Substitutions in a nanobody designed against a Chloroflexota 7,8-dihydroneopterin aldolase

Target aldolase: MKDKINIKNLVVYGVIGINSWERETKQKIEIDLEIESDLSKAMISDDINDTVNYRTISKNIIQHVENSEYYLVEKLAKNLLEICFKEDPNCNSVKITIRKPGAVRFAESVGVTIMRKKNEK

Starting nanobody (VHH): EVQLVESGGGVVQPGGSLRLSCAASGFTDSYAGMYWYRQAAGIERELIASISSSRSANTADSVKGRFTISRDNSENTMYLQMNSLRAEDTGLYYCVKRGLIAGSPISFTVVDHWGQGTLVTVSS

Folding the sequences together gives this model.
Amino acid sequence: MKDKINIKNLVVYGVIGINSWERETKQKIEIDLEIESDLSKAMISDDINDTVNYRTISKNIIQHVENSEYYLVEKLAKNLLEICFKEDPNCNSVKITIRKPGAVRFAESVGVTIMRKKNEK
Amino acid sequence: EVQLVESGGGVVQPGGSLRLSCAASGFTDSYAGMYWYRQAAGIERELIASISSSRSANTADSVKGRFTISRDNSENTMYLQMNSLRAEDTGLYYCVKRGLIAGSPISFTVVDHWGQGTLVTVSS
Repeated sequence: MKDKINIKNLVVYGVIGINSWERETKQKIEIDLEIESDLSKAMISDDINDTVNYRTISKNIIQHVENSEYYLVEKLAKNLLEICFKEDPNCNSVKITIRKPGAVRFAESVGVTIMRKKNEK
Repeated sequence: EVQLVESGGGVVQPGGSLRLSCAASGFTDSYAGMYWYRQAAGIERELIASISSSRSANTADSVKGRFTISRDNSENTMYLQMNSLRAEDTGLYYCVKRGLIAGSPISFTVVDHWGQGTLVTVSS
């Protein structure tokens, strides 16, 4: 079983969607991250450099979403995954779920879940 | 094309200070970690400082308290303030910015971009 760091229900307000009203109004966006990383070294060293810095990742995601104007949640999800891999070298695999609460009548939310792995070159 | 250009290196006496700059161009966004590495003669490159796009910074223990990394995302520029310099700080200092290129359908490939380096010499 692979070790994971979780960020659950990170709430950010941003511009998302294709409708004209969506282009002018920030919407609530809910984000979950599951980040696979080798935590064995950090479990011994107690050193932030040996693990995923979830505070930094969260700050980067919040800043990006607040300043973004994506049409599709798929595109937002892809770019947020890219941020994780570019910012933190300890992210080996990231699964992201993005939810738009209230976007469809009678659904609690709609959204996307995507997962990507890192290869080193 | 992407480019990283370091500046600010030079010759300084022990105890002195230098400020290194790294100008990045050709990158499509600012959401990437940036790093300073140094290489002394006969030694592998050493990571000395890192900074996220949200300005969360780390420095190696050997320079903690003496070196400060910062970045200006609007200018796409990173800095290294080097104080209380010692002879062992002599080396070639590289600016590095993390990038991604197309991988497989299920993966991203991480590719770091390196500058040419700027030389710092600490001697009388």

Numbering is sequential along each chain. The site spans two surfaces. The binder's CDR1 and CDR2 loops meet helices bearing target Thr56, Lys59, Asn60, His64, Ile83, Lys86 and Glu87. CDR3 pairs backbone to backbone with the target strand Met115 to Glu120 and also rests against the helix around target Phe85. No affinity has been measured for these designs; the structures and outcomes are all predictions. Every substitution is in the binder, and each mutant is made from, and compared with, the best design so far.

1. Tyr31Phe removes the hydroxyl from a CDR1 ring that lies against target His64 and Ile83. The mutant is inferior by the score and is set aside. It cannot be placed on the target with confidence, so a role for the hydroxyl is only an inference.

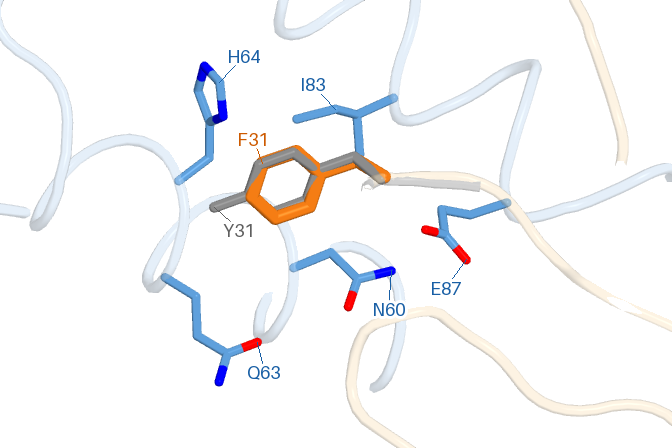
Tyr31Phe, with the old side chain in gray, the new one in orange, and target Asn60, Gln63, His64, Ile83 and Glu87 in blue. Dashes in these pictures mark polar contacts in a single prediction; some don't hold up in repeat predictions, and the text doesn't count them.

2. Ala32Gly removes a CDR1 methyl group that touches target Lys86. This is predicted to boost binding greatly and is carried forward. The Gly32 backbone hydrogen-bonds to target Glu87, and binder Tyr31 gains a hydrogen bond to target His64, although CDR3 loses some contacts. Glycine probably lets the loop settle closer to the helix.

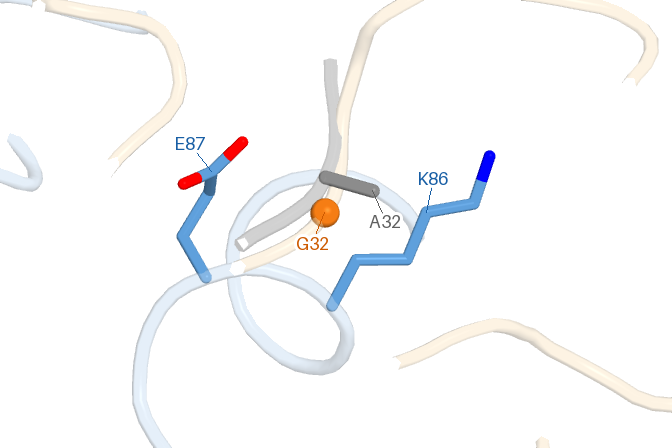
Ala32Gly beside target Lys86 and Glu87.

3. Tyr31Glu puts a carboxylate in place of the ring that contacts target Ile83 and now hydrogen-bonds to target His64. The mutant comes out far behind in the prediction and is dropped. No reliable complex emerges. The loss of the aromatic surface is a likely cause, perhaps compounded by negative charge near target Glu87.

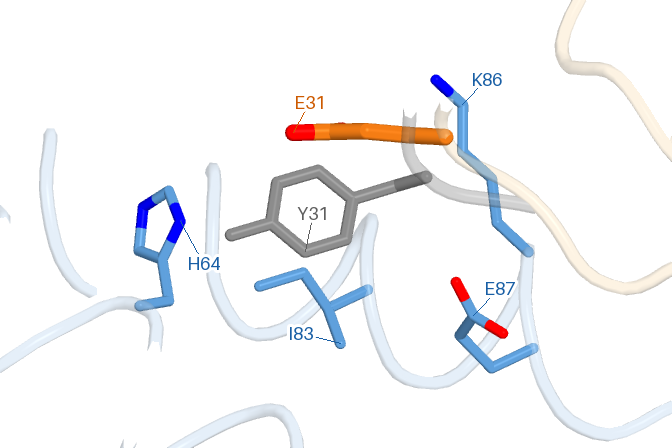
Tyr31Glu with target His64, Ile83, Lys86 and Glu87.

4. Phe108Gln alters a CDR3 residue whose ring sits among target Leu81, Glu82, Phe85 and Arg116 and whose backbone pairs with target Asn119. The substitution is predicted to be very harmful, so Phe108 stays. The mutant's position on the target is uncertain, but a polar amide presumably cannot replace a large ring in this partly hydrophobic patch.

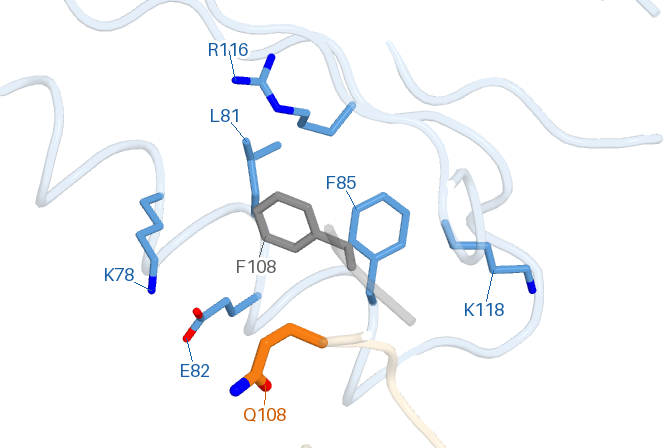
Phe108Gln overlaid on the parent design's pose, with target Lys78, Leu81, Glu82, Phe85, Arg116 and Lys118.

5. Ser54Lys places a long, positive side chain at a CDR2 position that touches target Lys59. It is predicted to diminish binding sharply and is not kept. There is no dependable model of the contacts, though crowding and repulsion between the lysines are both plausible.

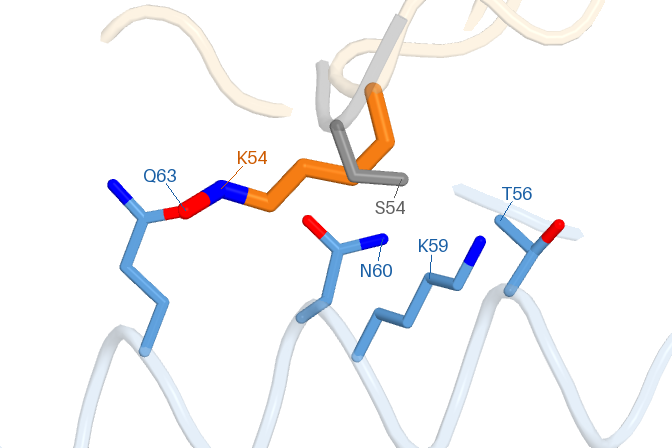
Ser54Lys near target Thr56, Lys59, Asn60 and Gln63.

6. Ser53His/Gly103Asp changes two loops. In CDR2, Ser53 hydrogen-bonds to target Asn60 and Glu87, while Gly103 in CDR3 has no persistent partner. The mutant is far superior by the score and becomes the best design so far. His53 keeps a backbone hydrogen bond to target Glu87 but lacks the serine's side-chain bonds. Asp103 forms a salt bridge with target Lys78, despite lying near the negative target Glu82, and binder Arg98 gains a salt bridge with target Glu120. The new charge pairs may explain the gain, but neither substitution is tested alone.

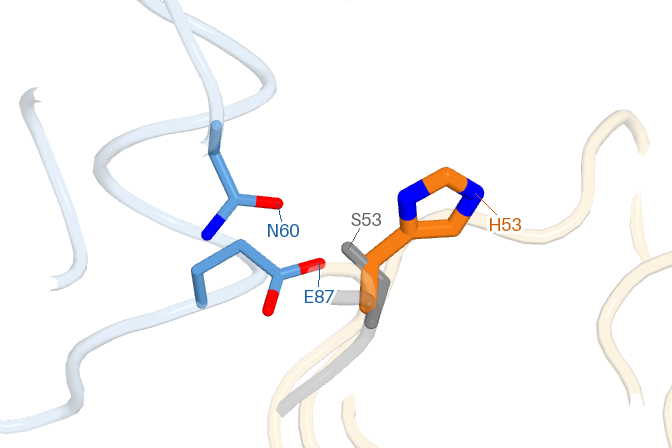
Ser53His with target Asn60 and Glu87.

7. Tyr31Phe is now made in a design where the tyrosine hydrogen-bonds to target His64, as well as resting against it and target Ile83. The mutant comes out behind in the prediction, and tyrosine is retained. Phe31 still touches both residues, along with target Asn60 and Glu87, but the hydrogen bond is gone. This suggests that the hydroxyl adds something that ring packing does not replace.

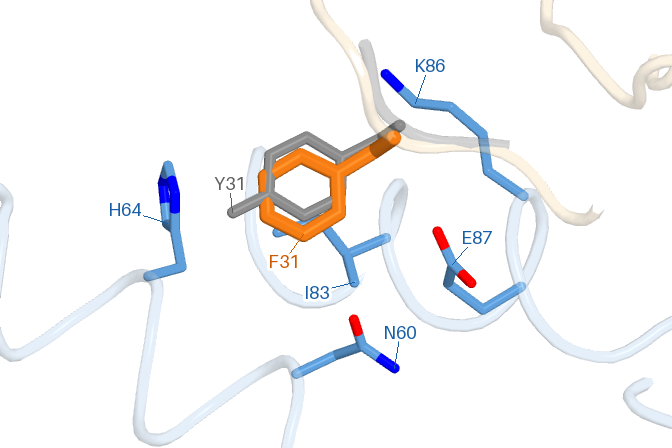
Tyr31Phe among target Asn60, His64, Ile83, Lys86 and Glu87.

8. Val111Ile lengthens a CDR3 side chain that leans on target Lys121. The change is predicted to be harmless but of no clear benefit, and is not adopted. Ile111 touches the same lysine, at the end of the target chain, where the extra carbon probably finds little to bury.

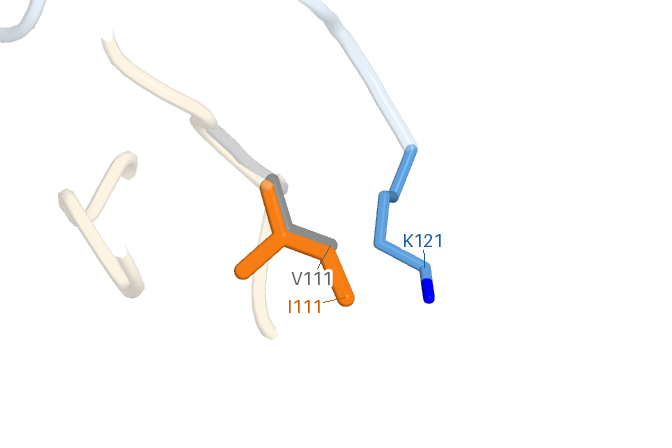
Val111Ile beside target Lys121.

9. Val110Thr exchanges a methyl for a hydroxyl in CDR3. The valine contacts target Lys118 and Glu120, and its backbone pairs with target Asn119 and Lys121. By the score the mutant is far inferior, so valine remains. Thr110 touches target Phe85 instead, the backbone pairing at this position disappears, and binder Arg98 loses its salt bridge with target Glu120. Since the two side chains are similar in shape, nonpolar character appears to help hold this segment against the strand.

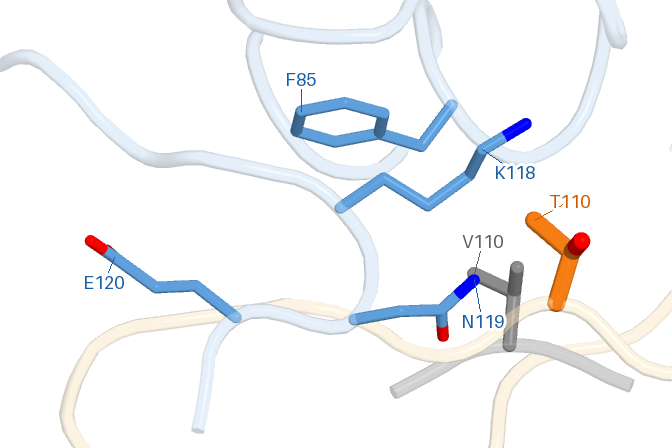
Val110Thr with target Phe85, Lys118, Asn119 and Glu120.

10. Tyr31Ala leaves only a methyl where the ring and hydroxyl engage target His64 and Ile83. This is predicted to diminish binding greatly and is discarded. Ala31 only grazes target Lys86 and Glu87, and binder Ser56 loses its hydrogen bond to target Thr56. The penalty is larger than with phenylalanine, which suggests that the ring itself matters.

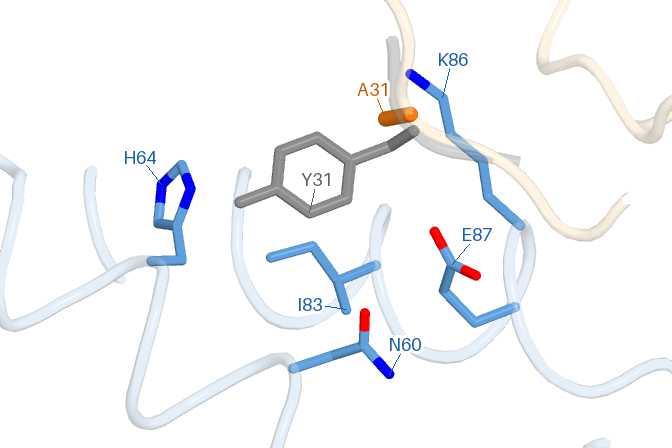
Tyr31Ala with target Asn60, His64, Ile83, Lys86 and Glu87.

11. Tyr31Asp introduces a short, acidic side chain where tyrosine reaches target His64 and Ile83. The prediction puts the mutant far behind, leaving the best design so far unchanged. Its binding arrangement is unresolved. Like glutamate, aspartate probably gives up the ring's packing while adding a charge that is costly to bury.

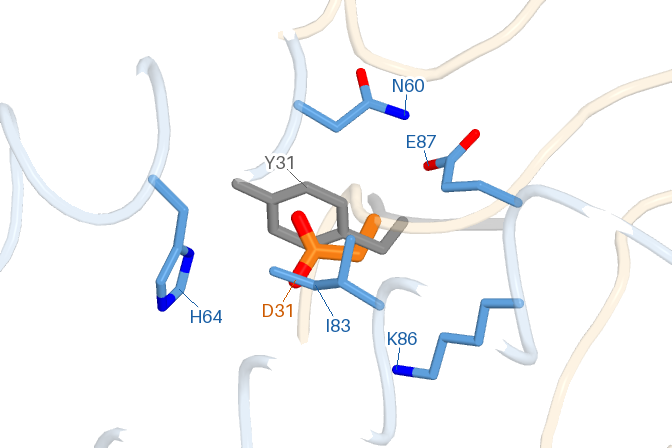
Tyr31Asp near target Asn60, His64, Ile83, Lys86 and Glu87.

12. Ser56Ala/Pro105Glu replaces a CDR2 serine that hydrogen-bonds to target Thr56 and a CDR3 proline whose backbone hydrogen-bonds to target Arg116. The mutant comes out about level in the prediction and is not carried forward. Ala56 still touches target Thr56 without the hydrogen bond, and Glu105 preserves the backbone bond, while neighbouring hydrogen bonds are lost or rearranged. Neither original side chain seems essential, although opposing effects could cancel.

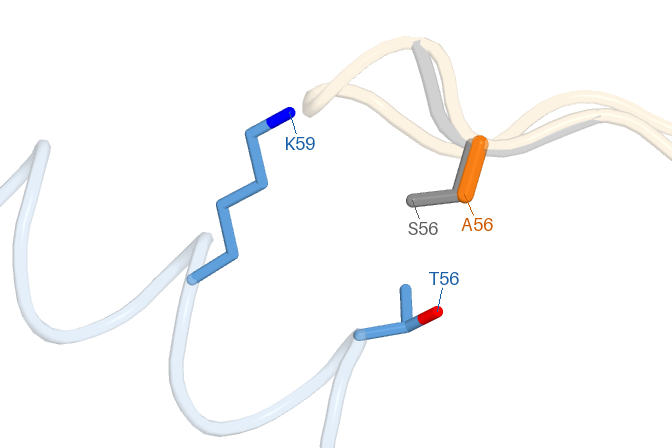
Binder Ser56Ala with target Thr56 and Lys59.

13. Gly32Thr adds a branched side chain where the CDR1 backbone hydrogen-bonds to target Glu87. It is predicted to be very harmful, and glycine stays. The modelled complex is too uncertain to interpret. Both alanine and threonine trail glycine widely, so the position probably has little room or needs a backbone conformation that glycine adopts most easily.

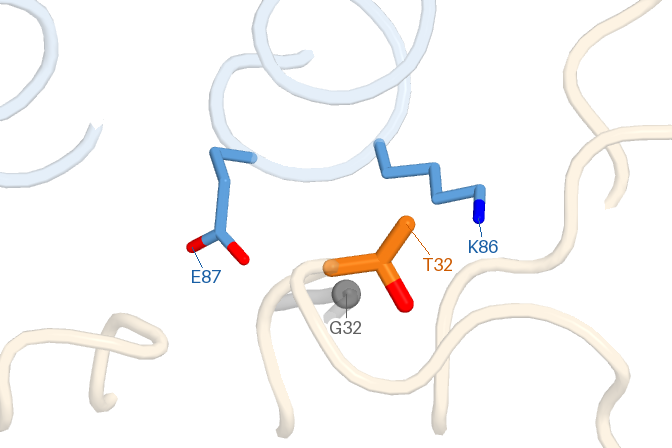
Gly32Thr overlaid on the parent design's pose, with target Lys86 and Glu87.

14. Pro105Gly exchanges a rigid residue for a flexible one where the CDR3 backbone hydrogen-bonds to target Arg116. The substitution is predicted to be helpful and is carried forward. Gly105 keeps that bond. Binder Asp103 gains a salt bridge with target Arg116 and no longer lies close to target Glu82, and binder Thr109 hydrogen-bonds to target Asn119, while binder Ile101 and Ser104 lose contacts. Glycine may free the loop to position Asp103 more favorably.

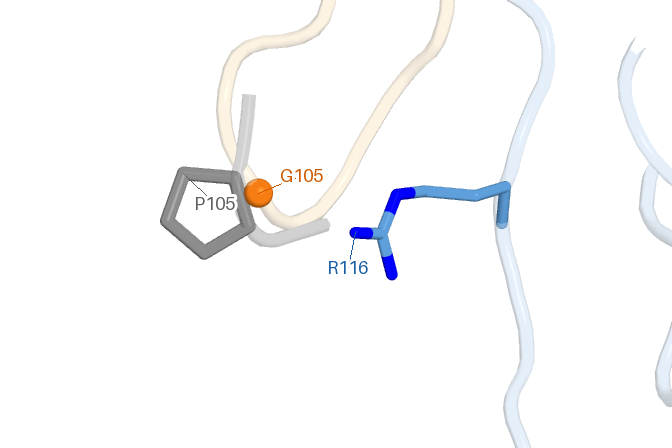
Pro105Gly beside target Arg116.

15. Tyr31Pro places proline at the CDR1 position that hydrogen-bonds to target His64 and lies against target Ile83. The mutant is far inferior by the score and is not kept. No trustworthy placement is obtained. As with the other nonaromatic replacements, loss of the ring and hydroxyl is the likely reason, and proline may also distort the loop.

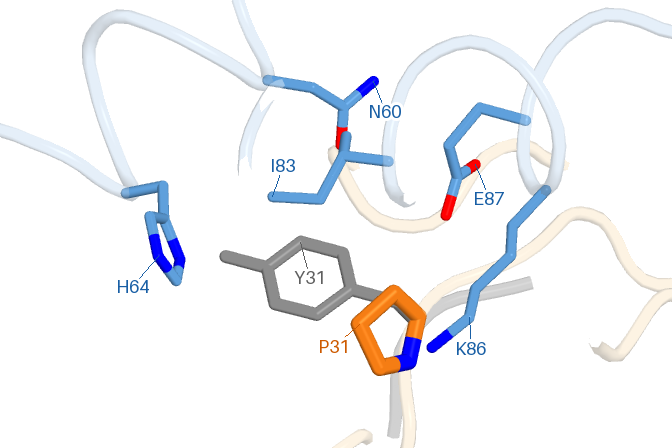
Tyr31Pro overlaid on the parent design's pose, with target Asn60, His64, Ile83, Lys86 and Glu87.

The best design overall is mutant 14, which carries Ala32Gly/Ser53His/Gly103Asp/Pro105Gly. It comes out far ahead of the starting nanobody in the prediction, and its interface is modelled with confidence.

Final sequence: EVQLVESGGGVVQPGGSLRLSCAASGFTDSYGGMYWYRQAAGIERELIASISHSRSANTADSVKGRFTISRDNSENTMYLQMNSLRAEDTGLYYCVKRGLIADSGISFTVVDHWGQGTLVTVSS

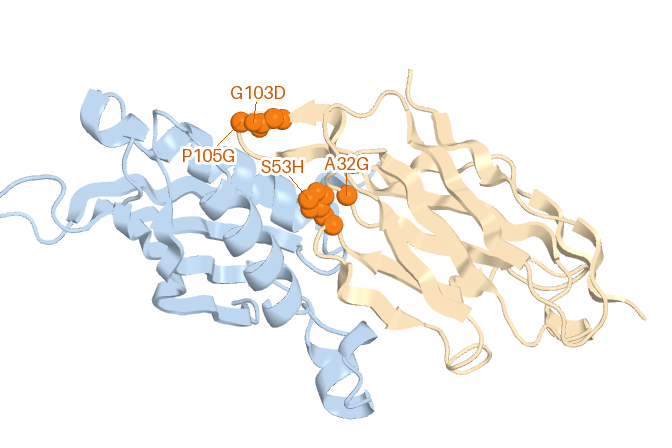
The final complex, with the target in pale blue, the binder in pale orange, and side chains that differ from the start as orange spheres.

Against the target's helices, the predictions favor tyrosine at binder position 31, with its ring on target His64 and Ile83 and a hydrogen bond to the histidine. Phenylalanine is inferior there, and small, acidic or proline residues are far more so. Glycine is favored at binder position 32, where the backbone meets target Glu87. Beside target Lys59, a small serine at binder position 54 is much preferred to lysine.

Along the target's strand, the predictions favor CDR3 backbone pairing supported by nonpolar side chains, namely aromatic Phe108 and compact Val110. The polar replacements tried at these positions are best avoided. They also favor a flexible Gly105 near an acidic Asp103 that reaches target Lys78 and Arg116, although the contribution of Asp103 cannot be separated from that of binder His53. Binder position 111 tolerates isoleucine, and position 56 may tolerate alanine, which is tested only in a pair.